Side-chain swaps in a minibinder against a Kitasatospora AraC-type protein

The target is a protein from an unclassified Kitasatospora, annotated as a transcription regulator with an HTH AraC-type ligand-binding domain. Its site combines helices and strands bearing hydrophobic and polar side chains with an arginine-rich edge.

Target sequence, possibly one domain of the protein: MHAAPSVIPPANVAGLRWLAGFHPDPIACLDAWDRGDQAEIPLRHLAAVQVSATLGIRAAQRLEPIGPVLHSVSRGTVEFLVAPTTMAVDRPGVRLLTGGALPCPPPGRAPRRRRAPRWMVEPDGLGRLMDVRVVLDAVVAEYAYFATLPDNTDIPVGRAPSATAAAAFITAGRRAAGRP

Starting binder, 71 residues in three helices: MSLKDKLRVLLEIVKEVAENSPDQRDAARYLIRVLEEFIEDDEAEDEDMEKLIKQVRTFVRPYLRMVEAQR

At the start, binder helix 2 lies against target Ile57, Gln61, His71, Val73 and Arg118, and the following loop pairs with target Arg114. Helix 3 runs from target Arg115 past Thr54 to Tyr145 and Phe146. All structures and changes in binding described here are computed, not measured.

1. The variant E47K/D48E/Q55R/R65W is predicted to bind far more weakly than the starting design. It cannot be placed reliably on the target. Originally, binder Asp48 forms a salt bridge with target Arg115, while binder Gln55 hydrogen-bonds to target His71 and the Val73 backbone. Added positive charge may suit this basic region poorly, although no swap is isolated.

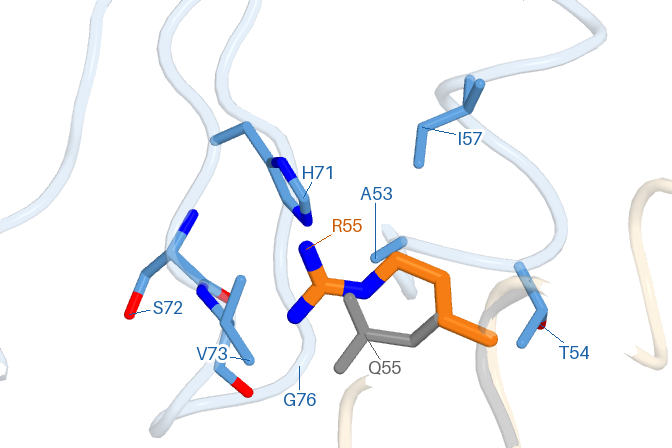
Q55R overlaid on the earlier pose near target His71 and Val73, with the old side chain gray, the new one orange and target residues blue. In every panel, a dashed line is a polar contact in that particular model; some don't hold up in repeat predictions, and the text doesn't count them.

2. With D23H/V34D/E37Y/T58N, the modelled interface deteriorates sharply, and no dependable pose emerges. Binder Val34 and Glu37 previously meet target Arg118 through packing and a salt bridge, and binder Thr58 rests against target Thr54 and Phe146. Removing both kinds of contact with that arginine plausibly contributes.

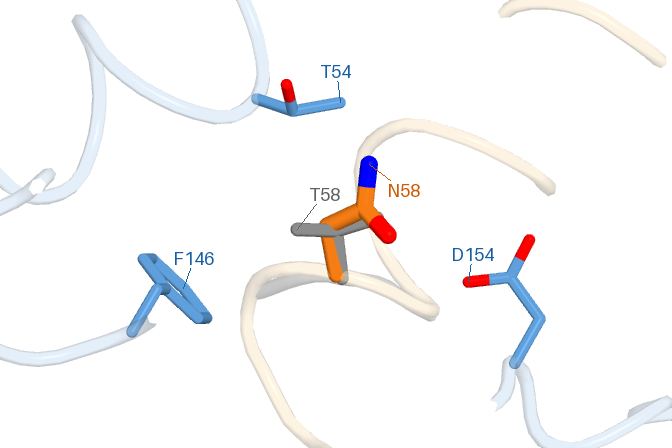
T58N overlaid on the earlier pose beside target Thr54 and Phe146.

3. The single swap E47T is computed to be strongly unfavorable. Both side chains only graze target Arg115, and the pose shifts, separating binder Lys51 from that arginine. Losing longer-range attraction to the basic edge may matter, but the contacts do not explain so large an effect.

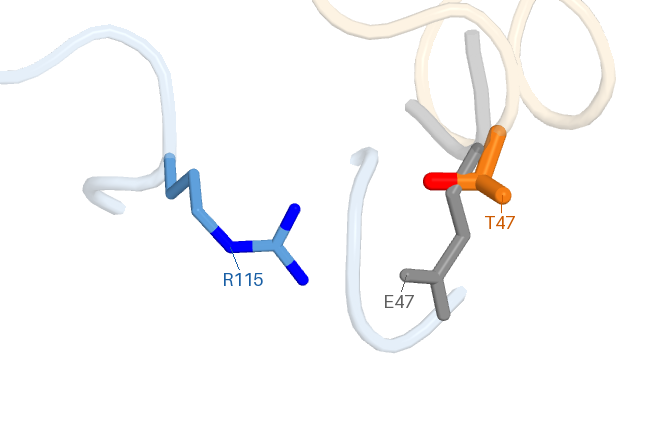
E47T beside target Arg115.

4. D23N/E45S/Q55M/R65L leaves predicted binding about the same and is not retained. Binder Met55 gives up the glutamine's hydrogen bonds but packs against target Ala53, Thr54 and Ile57, with a backbone hydrogen bond to Thr54. Binder Ser45 hydrogen-bonds to target Arg115, and binder Leu65 meets target Leu149. These gains may offset the lost polar contacts.

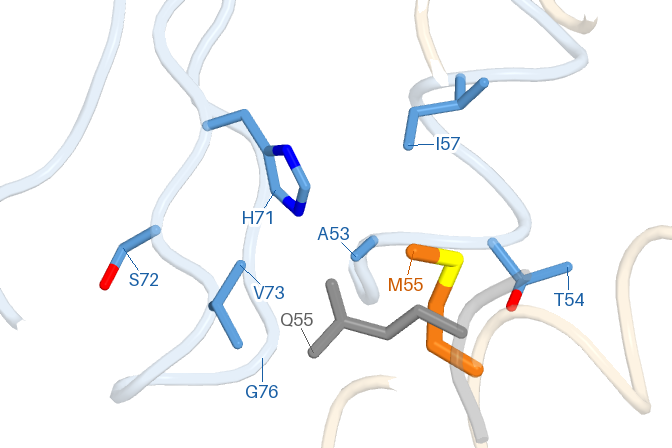
Q55M among target Ala53, Thr54, Ile57 and His71.

5. For Y30F/R57F/R65H/E68Q, the modelled interaction gets much weaker, and the binder's placement is uncertain. Binder Tyr30 had packed against target His71, Arg118 and Met120 while hydrogen-bonding to the histidine. Phenylalanine lacks the hydroxyl for that bond, a possible cause that cannot be separated from the other swaps.

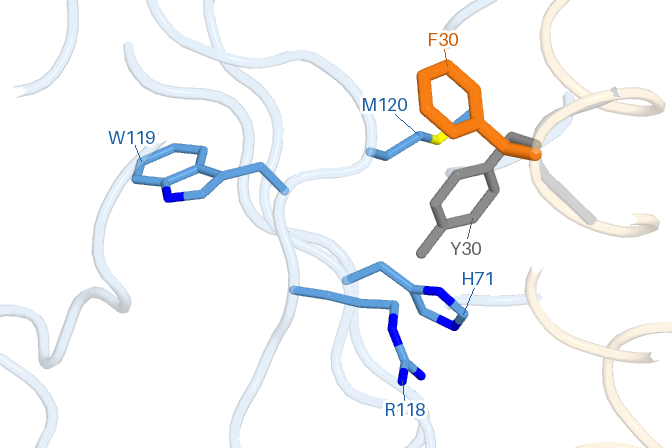
Y30F overlaid on the earlier pose near target His71, Arg118 and Met120.

6. D26N is predicted to bind far more tightly and becomes the best design so far, so later variants inherit it. This helix 2 position only brushes target Gln61 before and after, although the pose shifts. Removing a charge at nearly constant size may let the helix settle better, but no new contact of the asparagine accounts for the gain.

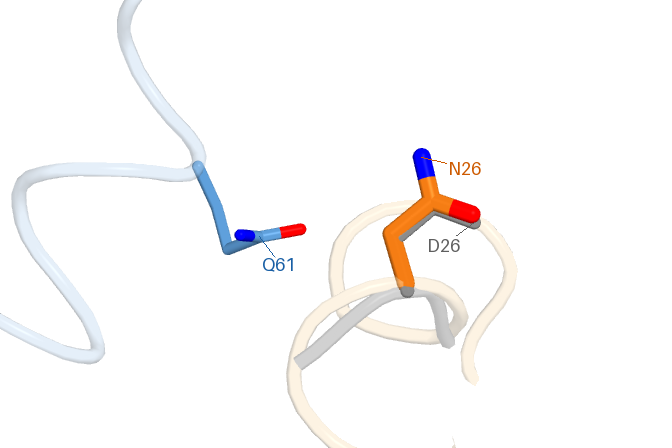
D26N beside target Gln61.

7. P62A is expected to hurt greatly relative to the D26N design. In helix 3, binder Pro62 nestles among target Arg58, Tyr145, Phe146 and Leu149, whereas alanine reaches only Tyr145 in a shifted pose. The proline ring probably fills this patch and may also shape the helix.

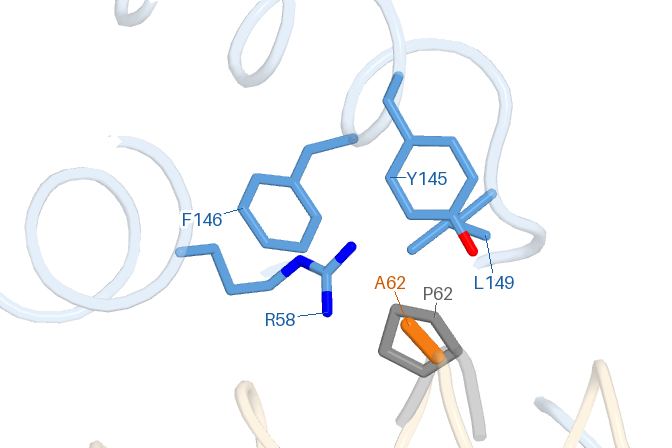
P62A among target Arg58, Tyr145, Phe146 and Leu149.

8. K6I/L31Y/F59E/L64S makes the modelled interaction much weaker, with no trustworthy pose. Binder Leu31 and Phe59 had both covered target Ile57, and the phenylalanine also met target Arg58. The other two positions had no steady contact. A charge or a larger ring in this hydrophobic cluster is the likely difficulty.

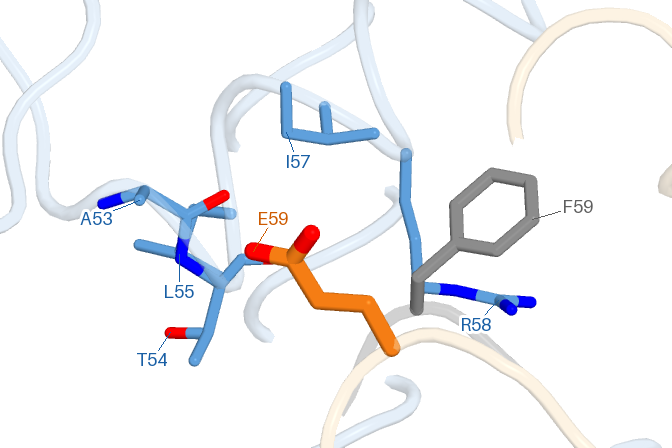
F59E near target Thr54, Ile57 and Arg58.

9. The combination Q24L/E45D/Q55W/R61K is computed to be highly unfavorable. Its new contacts cannot be assigned. In the best design so far, binder Glu45 pairs with target Arg115, binder Arg61 bonds to the target Pro150 backbone, and binder Gln55 bonds to target His71 and Val73. Tryptophan, like arginine earlier, may be too large for position 55, where methionine is accommodated.

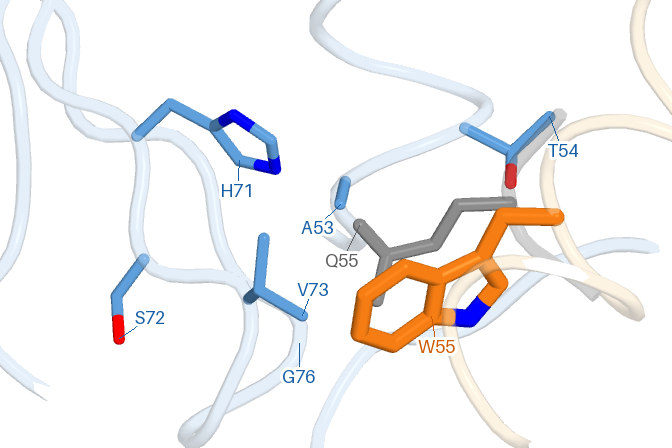
Q55W near target Ala53, His71 and Val73.

10. Under Y30N/V34A/F38M/E43N, the modelled interface deteriorates severely. The binder adopts a different pose, in which none of the new side chains holds a steady contact. Their predecessors engaged target His71, Met120, Arg118, Val73 and Arg114, suggesting that this face of helix 2 and its adjoining loop help set the orientation.

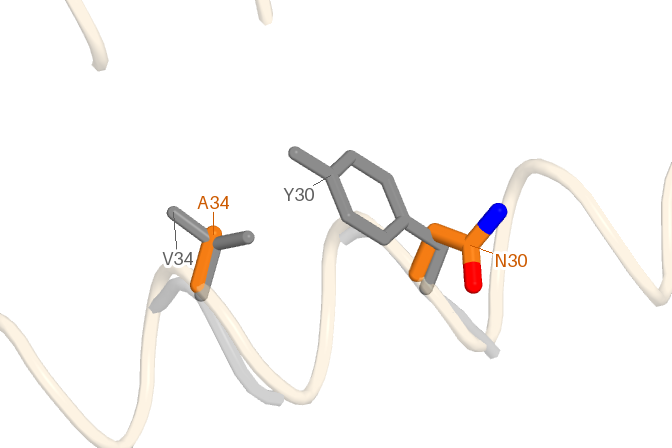
Y30N and V34A, with the old binder overlaid on the new pose.

11. D23G/F38M/D48G/K54Q is predicted to bind much more weakly. Binder Met38 loses the phenylalanine's packing against target Val73, and binder Gly48 cannot replace the salt bridge to target Arg115. Positions 23 and 54 of the binder had only marginal contacts, so the first two losses seem more important, though glycines may also destabilize the helices.

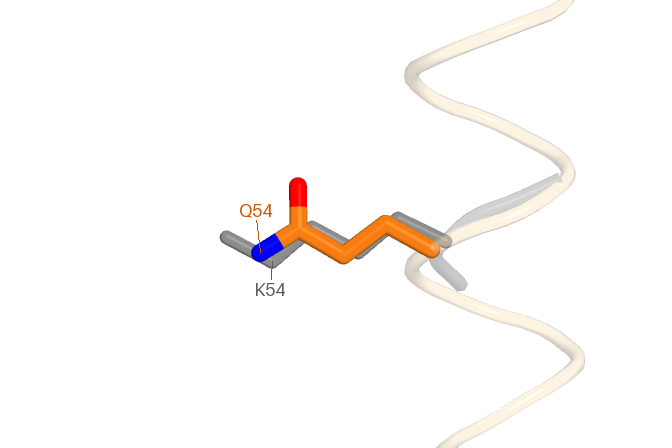
K54Q, with no target residue close enough to be drawn.

12. On its own, V34A is expected to hurt substantially, and it yields no reliable pose. Binder Val34 had packed against target Arg118, and alanine is probably too short to do so. This swap could therefore account for much of the loss in variant 10.

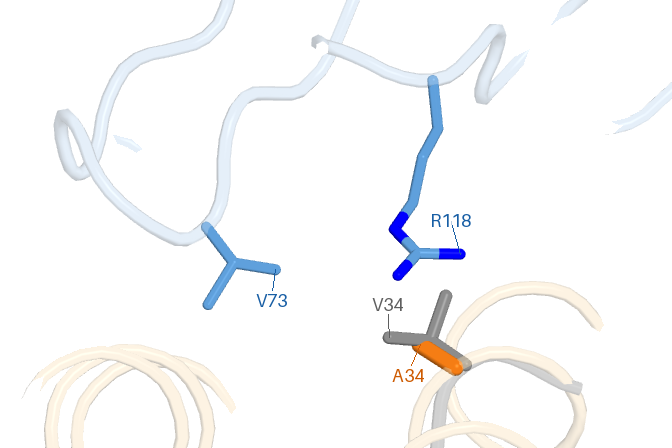
V34A overlaid on the earlier pose near target Val73 and Arg118.

13. With K6Q/Q24L/T58F/R65I, the modelled interface improves, and all four swaps are carried forward. Binder Leu24 keeps contact with target Arg58 and Gln61, and binder Phe58 with target Thr54 and Phe146. Binder Ile65 reaches target Leu149 as well as Pro150, while binder Gln6 has no steady partner. The shifted pose brings binder Lys54, Arg57 and Glu68 against target Thr54, Phe169 and Pro156, respectively. Broader nonpolar packing may explain the gain, but no single swap can be credited.

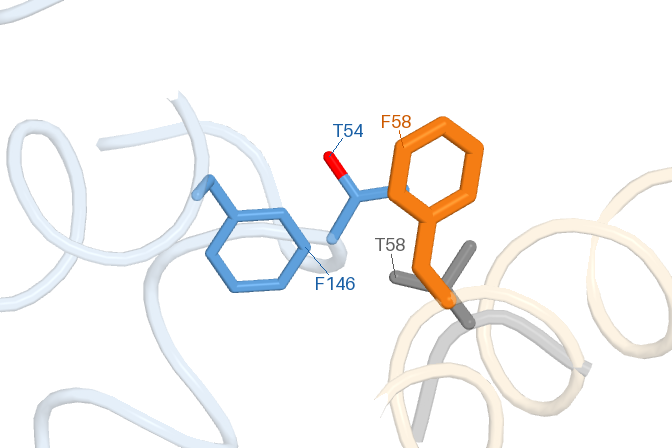
T58F beside target Thr54 and Phe146.

14. L24M/A27V/E43D/R61A is computed to be roughly neutral against this updated design and is set aside. Binder Val27 adds packing with target Ala60, and binder Asp43 forms a salt bridge with target Arg114. Hydrogen bonds to target Gln61 and Pro150 disappear, along with some helix 3 packing. The gains and losses appear to balance.

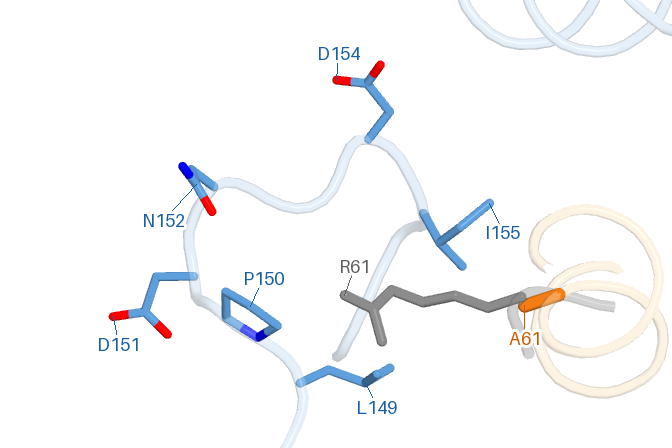
R61A near target Leu149, Pro150 and Asn152.

15. The modelled interaction gets far weaker with L10R/E37M/D41N/E45P, which has no dependable placement. Binder Glu37 and Asp41 had formed salt bridges with target Arg118 and Arg114, respectively. Removing three acids probably reduces attraction to the basic edge, and the arginine at binder position 10 may disturb the fold.

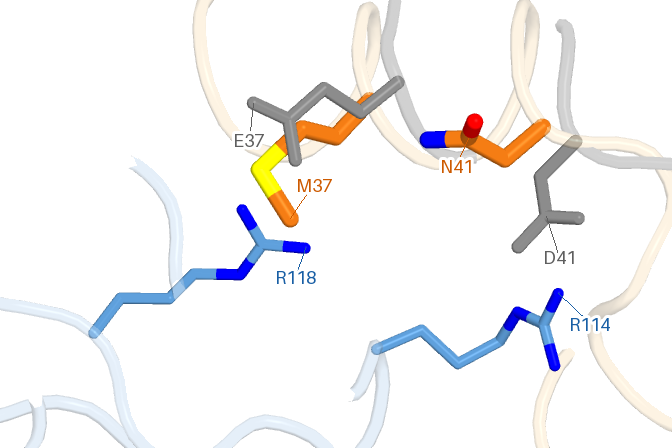
E37M and D41N overlaid on the earlier pose near target Arg114 and Arg118.

16. After V9E/D42P/K51Q/F58K, predicted binding is essentially unchanged, and the best design so far stands. Binder Lys58 keeps target Thr54 but loses Phe146, while binder Gln51 trades contacts with target Ser74 for packing against Val73. A new salt bridge between binder Glu47 and target Arg115 may compensate. An aromatic ring at binder position 58 thus seems dispensable in this setting.

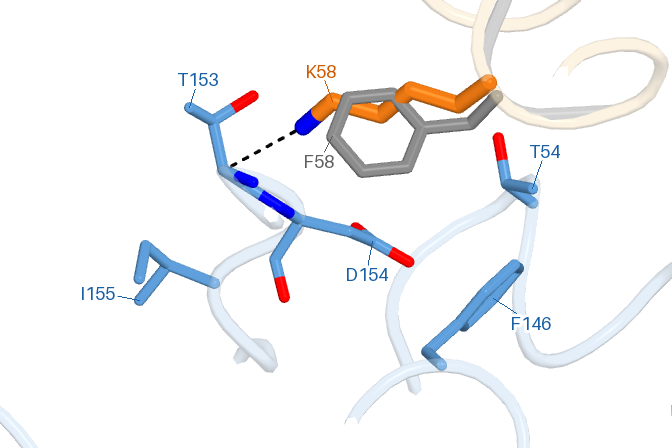
F58K near target Thr54, Phe146 and Asp154.

17. D41S makes little difference to the modelled interaction and is not kept. In the binder loop, serine only skims target Arg114, where aspartate formed a salt bridge. As the pose shifts, binder Arg61 gains target Ile155 and binder Arg57 loses target Phe169. This salt bridge alone appears unnecessary.

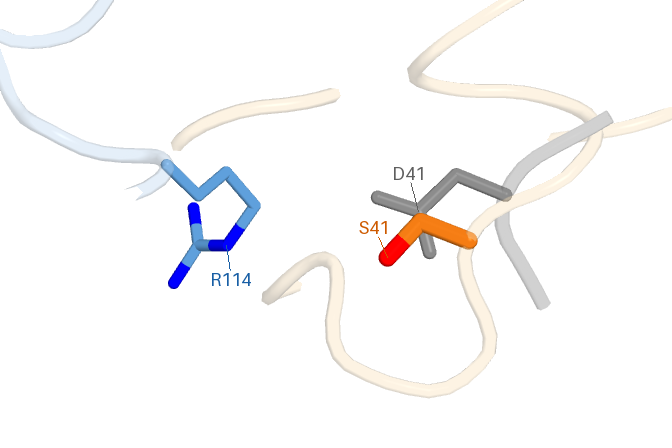
D41S beside target Arg114.

The best design overall is variant 13, which carries K6Q/Q24L/D26N/T58F/R65I relative to the start. It is predicted to bind far more tightly than the starting design, and its interface is modelled with confidence.

Final sequence: MSLKDQLRVLLEIVKEVAENSPDLRNAARYLIRVLEEFIEDDEAEDEDMEKLIKQVRFFVRPYLIMVEAQR

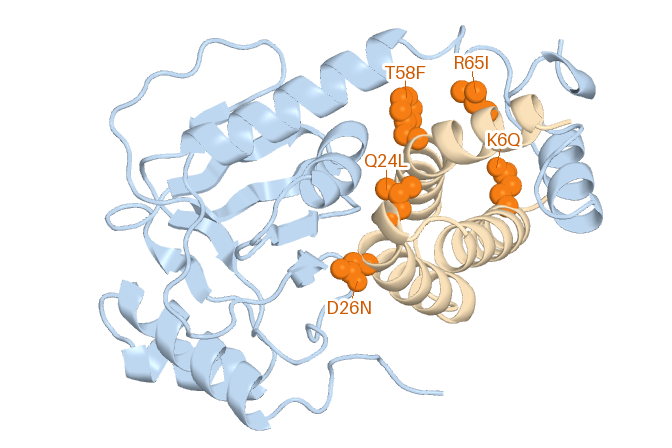
The final complex, with the target pale blue, the binder pale orange and side chains that differ from the start as orange spheres.

For this target, the predictions favor close packing along binder helices 2 and 3, with acidic residues facing the target's arginines. Single swaps give the clearest preferences in the binder: valine over alanine at 34, proline over alanine at 62, glutamate over threonine at 47, and asparagine over aspartate at 26. The last two matter despite minimal direct contact.

Grouped swaps suggest keeping binder Tyr30 against target His71, binder Leu31 and Phe59 over target Ile57, and binder Phe38 on target Val73. They also support acids at binder positions 37 and 48, glutamine or methionine at 55, and nonpolar side chains at 24, 58 and 65 as a set, although 58 can accept lysine. The predictions disfavor shrinking the packing residues at 34 and 62 and, less certainly, placing charge in the hydrophobic cluster, putting arginine or tryptophan at 55, or removing several acids near the basic edge together.